Side-chain choices in a nanobody against a Clostridium perfringens DUF2442 protein

The target, a DUF2442 domain-containing protein or one domain of it: MSHIFLGVAPLDGYLLKFYLNSGGFALLDMKPFLEQGDFIILKDLKLFKTVKLDELQGIEWDSVNLSLSRDTIIANMY

The starting nanobody: QVQLQESGGGLVQAGGSLRLSCAASGSGLTIKVMGWYRQAPGKLRELVAAIYDNDTPYYADSVKGRFTISRDNAKNTVYLQMNSLKAEDTAVYYCNARAGYGDVWLKYWGQGTQVTVSS

Here is the predicted structure of the unmutated complex.
């Protein structure tokens, strides 16, 4: 893997900040995903902020059984 | 919606083997990942093994070399072969599937099957 995520932090405006093993970071704009399927419930900031890395280098909101894969994060992060 | 049914749990002596099965049923979703989590009393549920729809496996370090995950796509079934079992493998094992429409995924859980490893 060219990018190993060490952590994820929610930022204002439905952004996620990913801490990289390289020492930098990447950003993911979650707004496009919040219009898809069951992800609409993450517009609730209390739920959105519960995001964590999962064991497959993706992210999850475990209390509501939602996940986003590593491949999707890599393809959309900047 | 996806329903998951585990089978194959039970009581086994340390050093022994068990094979878990999980059959997925339902329609309208593409299963991307299937796998097994386990939860021992008083502990958090942890990922044990997973397999992607391209047959790429993942194993937790604690089970590498002892457990093998495989799948039968025609049956929508995942298997966990557990060899060289240890007392610390005692847990409820939950089948998990991640399925979705494109980029956003839902996680589905089975009811769990007990694995007990006696010394």
């Amino acid at each position: 893997m060219s990018h190993i995520f060490l952590g994820v932090a929610p930022l204002d405006g439905y952004l996620l900040k990913f801490y990289l093993n390289s020492g930098g970071f990447a950003l993911l704009d979650m707004k496009p995903f919040l219009e898809q399927g069951d992800f609409i419930i993450l517009k609730d900031l209390k739920l959105f902020k519960t995001v964590k890395l999962d064991e497959l280098q993706g992210i999850e909101w475990d209390s509501v059984n939602l996940s986003l894969s590593r491949d999707t994060i890599i393809a959309n992060m900047y | 919606q996806v329903q998951l049914q585990e089978s194959g749990g039970g009581l086994v002596q340390a050093g022994g083997s068990l094979r878990l099965s999980c059959a997925a049923s339902g329609s309208g979703l593409t299963i991307k990942v299937m796998g097994w989590y386990r939860q021992a009393p008083g502990k958090l549920r942890e990922l044990v093994a997973a397999i992607y729809d391209n047959d790429t496996p993942y194993y937790a370090d604690s089970v590498k070399g002892r457990f093998t995950i495989s799948r039968d796509n025609a049956k929508n079934t995942v298997y966990l072969q557990m060899n060289s079992l240890k007392a610390e493998d005692t847990a409820v094992y939950y089948c998990n599937a991640r399925a979705g429409y494109g980029d956003v995924w839902l996680k589905y859980w089975g009811q769990g099957t007990q694995v007990t490893v006696s010394s």

The site combines helical target residues (Phe33, Asp38, Phe39, Thr72), strand residues (Asp54, Glu60, Asn65 to Leu68) and loop residues (Gln36, Glu55, Leu56, Asp62, Ser69). The binder's CDR3 lies along the strand, its backbone hydrogen-bonded to the backbone of target Asn65 and Ser67, while its Leu47, Ala50 and Tyr58 gather around target Leu56. Numbering is sequential along each chain and follows no antibody scheme.

Every verdict on binding here is a prediction, with structures and outcomes alike computed rather than measured. Each variant changes the binder and is compared with the incumbent, the best design so far.

1. What happens with V33Y in CDR1 and L106Q in CDR3? Result: the variant ranks far worse. Tyr33 rests against target Leu56, which valine only grazed, but binder Tyr58 loses its hold there, perhaps crowded out. Gln106 keeps leucine's contact with target Leu66 and loses the one with Asp38. Either change could be responsible.

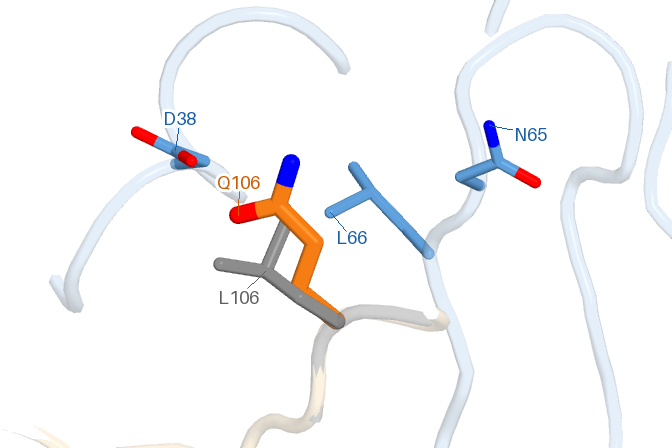
L106Q near target Asp38, Asn65 and Leu66, with the old side chain gray, the new one orange and target residues blue. Throughout, dashed lines are the polar contacts of just the one model drawn; the text counts only contacts that most of the models share.

2. How do W105N and K107H, both in CDR3, fare? Result: they rank far worse. The backbone hydrogen bonds survive, but Asn105 lacks tryptophan's contact with target Ser69. His107 exchanges lysine's salt bridges to target Glu60 and Asp62 for a hydrogen bond to Ser67. Binder Asp103 also loses its hydrogen bond to target Thr72.

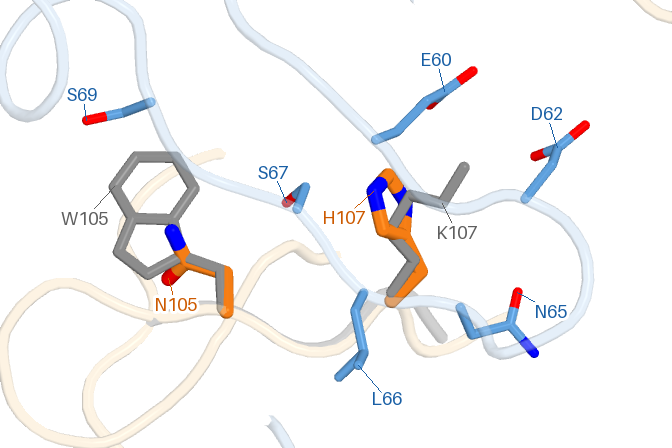
W105N and K107H near target Glu60, Asp62, Ser67 and Ser69.

3. What comes of R98H with K107R, at opposite ends of CDR3? Result: this pair ranks far worse. No reliable pose emerges, so the new contacts are unknown. Arg98 forms a salt bridge with target Asp54 and leans on Leu56. The shorter, mostly neutral histidine is unlikely to do both, whereas arginine at 107 at least preserves the charge.

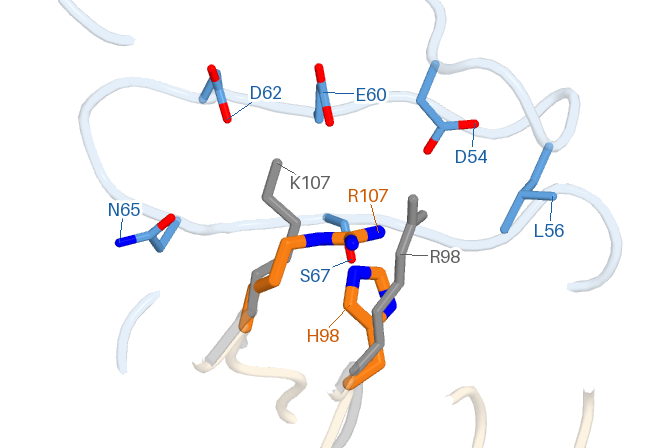
R98H and K107R laid onto the earlier design's pose, near target Asp54, Leu56, Glu60 and Asp62.

4. Where does Y52H in CDR2 with K107F land? Result: it ranks worse. Tyr52 only brushes target Leu56, and histidine makes no lasting contact. Phe107 keeps the backbone bond to target Asn65 and lies against Glu60, Asn65 and Ser67. Its ring offers neither a salt bridge nor a side-chain hydrogen bond, plausibly a poor match for this polar patch.

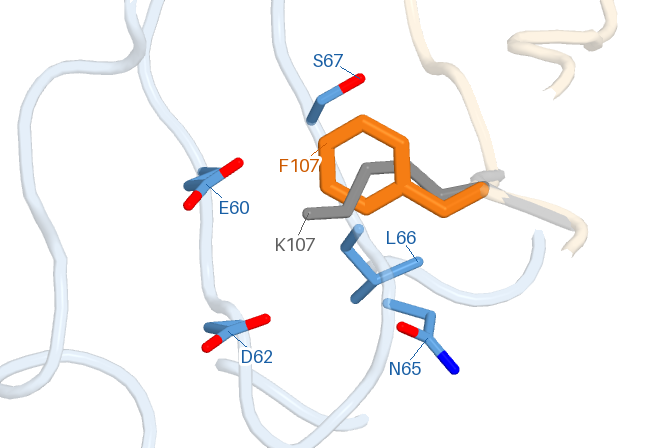
K107F near target Glu60, Asp62, Asn65 and Ser67.

5. What do R98W and L106V do together? Result: the design ranks far worse. Its placement on the target is uncertain. Tryptophan cannot replace arginine's charge pairing with target Asp54, and valine has less reach than the leucine that spans Asp38 and Leu66, so both changes are suspect.

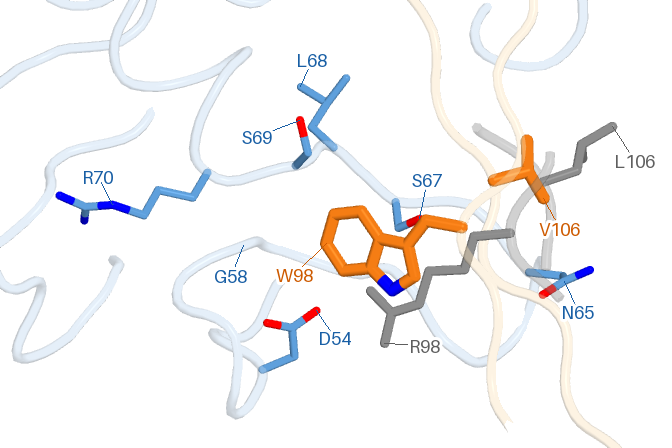
R98W and L106V with target Asp54, Asn65 and Ser67.

6. How does L106R combine with K107H? Result: the variant ranks better and becomes the incumbent. Arg106 adds a salt bridge to target Asp38, an acid that leucine could only touch. His107 gives up the salt bridges to target Glu60 and Asp62, but keeps the backbone bond to Asn65 and hydrogen-bonds to Ser67. Neither change is isolated, although the acceptance of His107 here casts suspicion on W105N in variant 2.

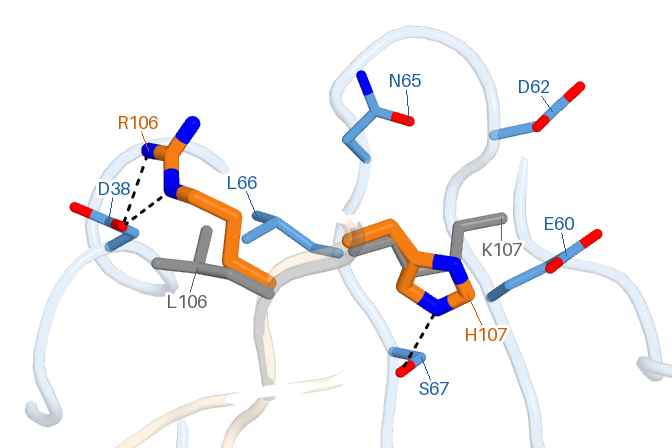
L106R and K107H near target Asp38, Glu60, Asp62, Asn65 and Ser67.

7. What follows from R98N with V104T in CDR3? Result: they rank far worse. The model settles on no dependable pose. Asparagine removes the charge facing target Asp54. Threonine resembles valine in shape, but brings a hydroxyl to a position that nestles against target Phe33, Gln36 and Phe39, a largely nonpolar setting.

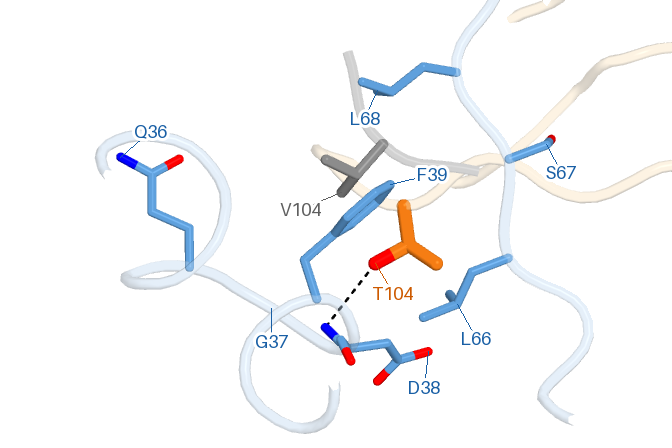
V104T near target Gln36, Phe39 and Leu68.

8. What about Y52I with R98H? Result: this variant ranks far worse. The pose is again unresolved. Since Tyr52 has so little contact with the target, losing Arg98's salt bridge to target Asp54 is the likelier cause, in line with variant 3.

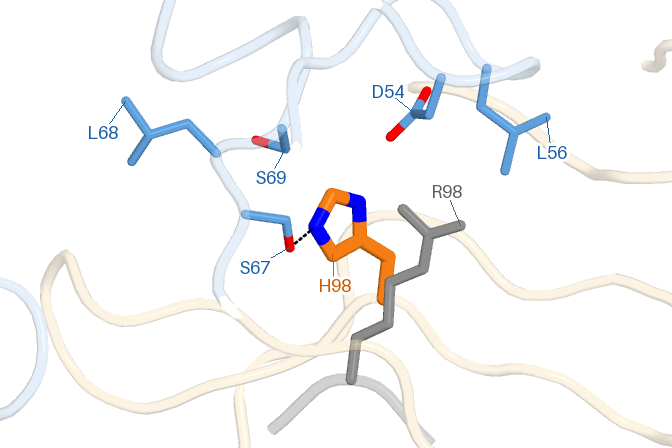
R98H near target Asp54 and Leu56.

9. How do the conservative CDR3 changes D103N and V104I compare? Result: together they rank worse. Asn103 retains aspartate's hydrogen bond to target Thr72, and Ile104 still meets Gln36 and Phe39. Both positions lose contact with target Phe33, however, suggesting that small differences can shift this part of the loop.

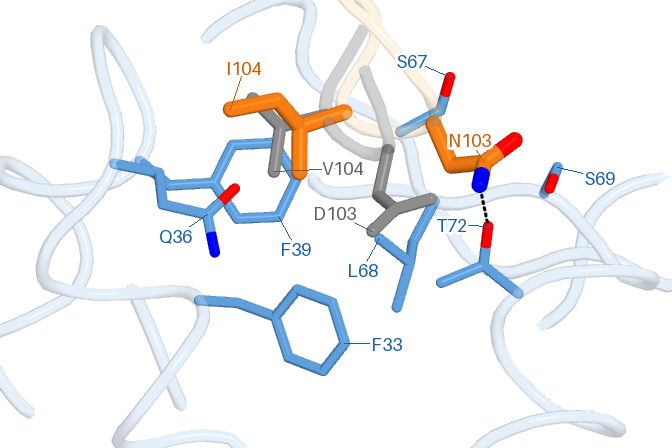
D103N and V104I near target Phe33, Gln36, Phe39 and Thr72.

10. What is the effect of V104L with R106Q? Result: the pair ranks far worse. Leu104 keeps valine's contacts, though binder Asp103 slips off target Phe33. Gln106 loses the salt bridge and packing against target Asp38 and sits on Leu66. Glutamine settles the same way in variant 1, which makes it a suspect without clearing leucine.

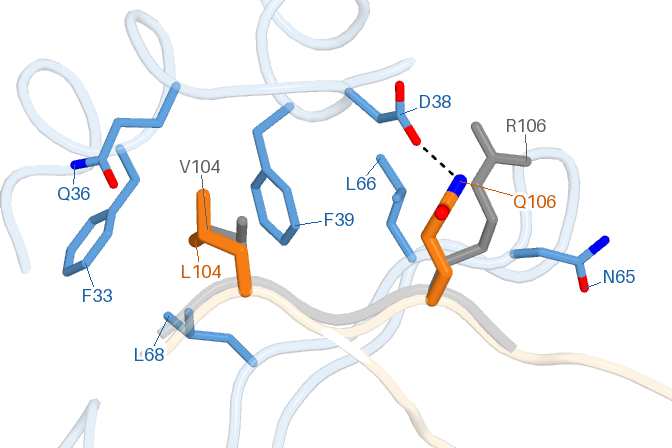
V104L and R106Q near target Phe33, Asp38, Phe39 and Leu66.

11. Where do D103S and V104P leave the design? Result: it ranks far worse. No trustworthy pose is found. Serine may be too short to reproduce aspartate's contacts with target Phe33 and Thr72. Proline restricts the backbone and may distort the loop just before it pairs with target Ser67.

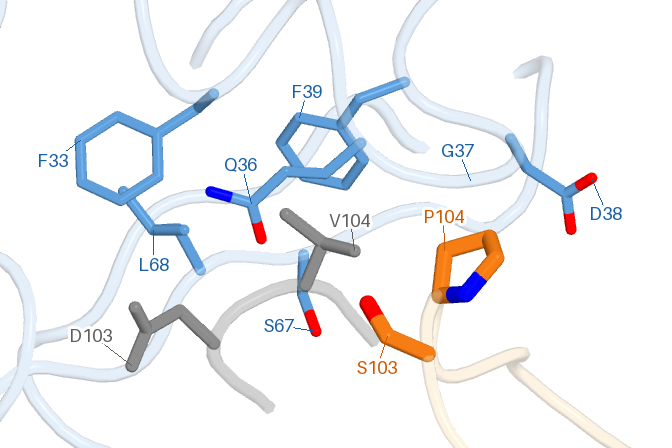
D103S and V104P laid onto the earlier design's pose, near target Phe33, Gln36 and Phe39.

12. What happens when V33G accompanies V104T? Result: the variant ranks far worse. Its pose is doubtful. Val33 hardly reaches target Leu56, but glycine could loosen the binder's own structure. Thr104 now appears in another poor variant, consistent with a hydroxyl being unwelcome beside target Phe33 and Phe39.

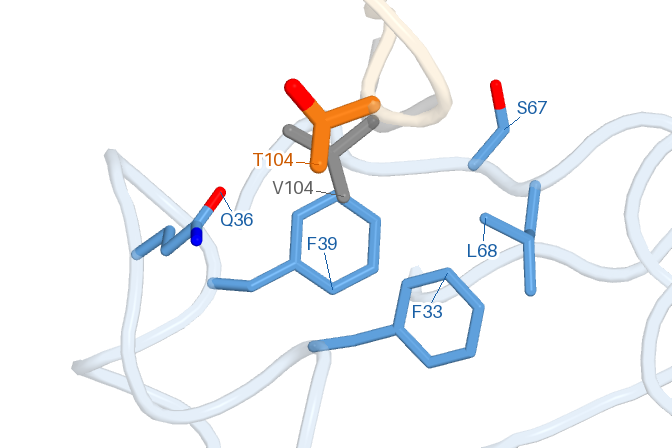
V104T near target Phe33, Gln36 and Phe39.

13. How does V104H fare with W105Y? Result: the combination ranks far worse. The model cannot place it with confidence. Histidine puts a larger, polar ring where valine meets target Phe33 and Phe39, and tyrosine may not match tryptophan's fit against Ser69.

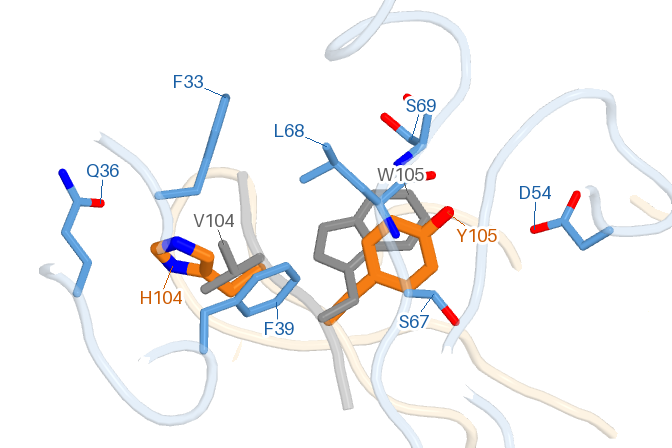
V104H and W105Y near target Phe33, Phe39, Ser67 and Ser69.

14. And A50V in CDR2 with W105Y? Result: these rank far worse. Val50 presses more fully on target Leu56 than alanine does. Tyr105 keeps the backbone bond to target Ser67 but loses Ser69. Binder Asp103 also loses its hydrogen bond to Thr72, and His107 its packing on Ser67, so the loop appears less well seated.

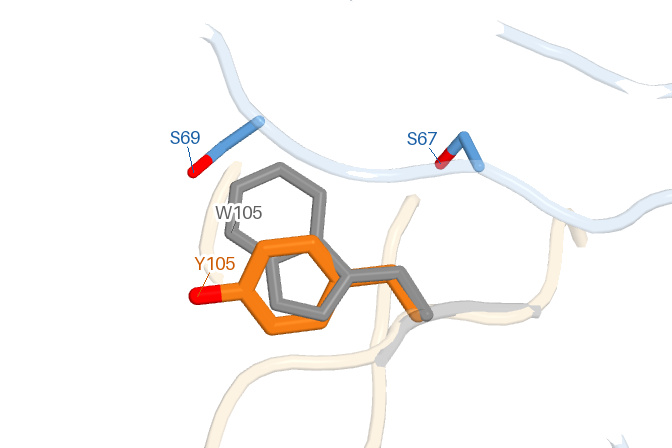
W105Y near target Ser67 and Ser69.

15. What do Y101D and W105E, both in CDR3, bring? Result: the variant ranks better and takes over as the incumbent. Position 101 has no stable target contact before or after. Glu105 gives up target Ser69 but adds a hydrogen bond to Ser67 alongside the backbone pairing. Binder Asp103 trades its hydrogen bond to Thr72 for a backbone-mediated one to Gln36. The added bond to Ser67 may help, though an indirect effect of Asp101 is also possible.

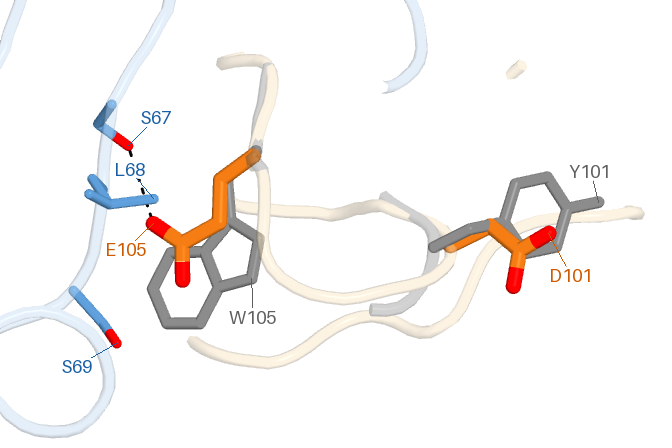
Y101D and W105E with target Ser67, Leu68 and Ser69.

16. How do E105D and R106T compare? Result: the variant ranks about the same, and the incumbent stays. Asp105 keeps only the backbone bond to target Ser67, and Thr106 loses the Asp38 salt bridge and merely skims the surface. Binder Asp103 leaves target Thr72 but engages Gln36 more closely, while Val104 reaches Leu68. These gains may compensate, and the salt bridge seems dispensable here.

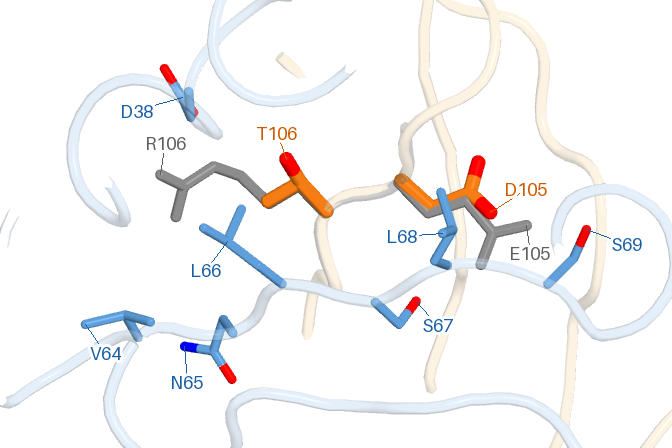
E105D and R106T near target Asp38, Asn65, Leu66 and Ser67.

17. What about V104A with R106I? Result: it ranks roughly level with the incumbent, which is retained. Of valine's partners, Ala104 keeps only target Phe39. Ile106 touches Asp38 but has no salt bridge and loses Leu66. Binder Asp103 gains contact with target Gln36, and Glu105 with Ser67, so smaller side chains may let their neighbors settle closer.

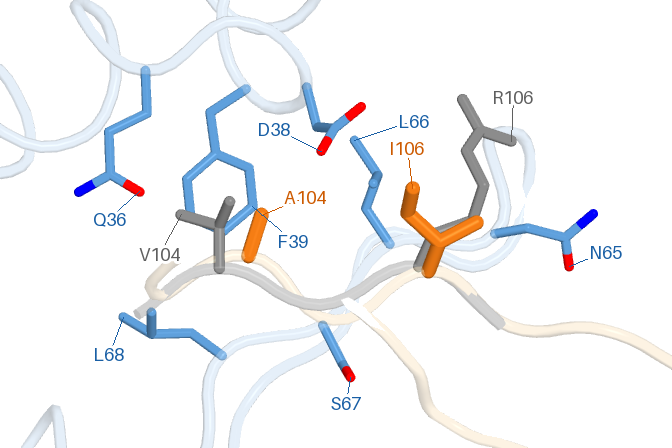
V104A and R106I near target Gln36, Asp38, Phe39 and Leu66.

18. What comes of R98Q with H107Y? Result: they rank far worse. No convincing pose forms. Tyrosine may not reproduce histidine's fit against target Asn65 and Ser67. Glutamine cannot form a salt bridge with Asp54, and every replacement of Arg98 so far has come with an uncertain pose.

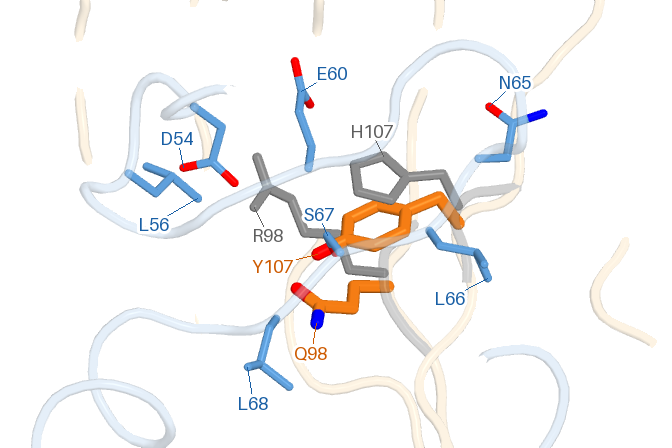
R98Q and H107Y laid onto the earlier design's pose, near target Asp54, Leu56, Asn65 and Ser67.

19. How does V104M pair with R106Y? Result: the variant ranks worse. Met104 keeps target Gln36 and Phe39 but shifts from Phe33 toward Gly37. Tyr106 covers Asp38 and Leu66 without a salt bridge, and binder Asp103 loses its backbone-mediated bond to Gln36. Since variants 16 and 17 manage without that salt bridge, added bulk is a plausible cause.

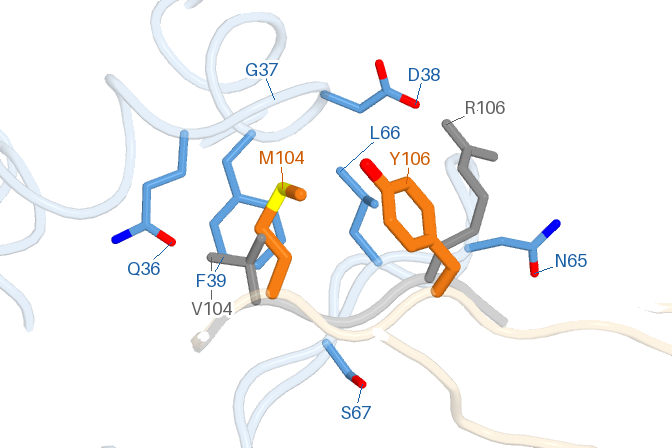
V104M and R106Y near target Gln36, Gly37, Asp38, Phe39 and Leu66.

The best design overall is variant 15, carrying Y101D, W105E, L106R and K107H. It ranks far better than the start, and its predicted interface is confident.

Its sequence: QVQLQESGGGLVQAGGSLRLSCAASGSGLTIKVMGWYRQAPGKLRELVAAIYDNDTPYYADSVKGRFTISRDNAKNTVYLQMNSLKAEDTAVYYCNARAGDGDVERHYWGQGTQVTVSS

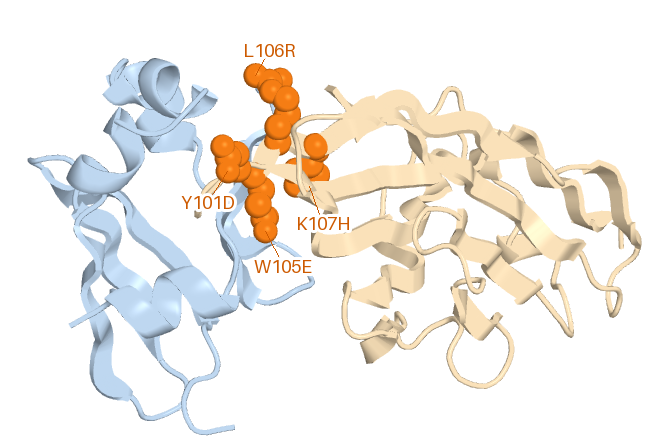
The final complex, with the target pale blue, the binder pale orange and side chains that differ from the start as orange spheres.

The predictions favor a CDR3 that pairs its backbone with target Asn65 and Ser67, together with Arg98 to meet target Asp54 and Leu56. Binder Leu47, Ala50 and Tyr58 complete the packing around Leu56, while framework Arg45 and Trp109 reach target Asp62 and Asn65.

Along the loop, they favor Asp103 beside target Phe33, Gln36 and Thr72, and a small nonpolar residue at 104, valine or possibly alanine, against Phe39. An acid suits 105, and histidine at 107 supplies a hydrogen bond to Ser67. At 106, arginine complements target Asp38, though threonine and isoleucine hold level in the combinations tried.

They disfavor replacing Arg98, larger or polar residues or proline at 104, asparagine or tyrosine at 105, glutamine at 106, and phenylalanine or tyrosine at 107. Because every variant pairs two changes, each of these preferences remains an inference.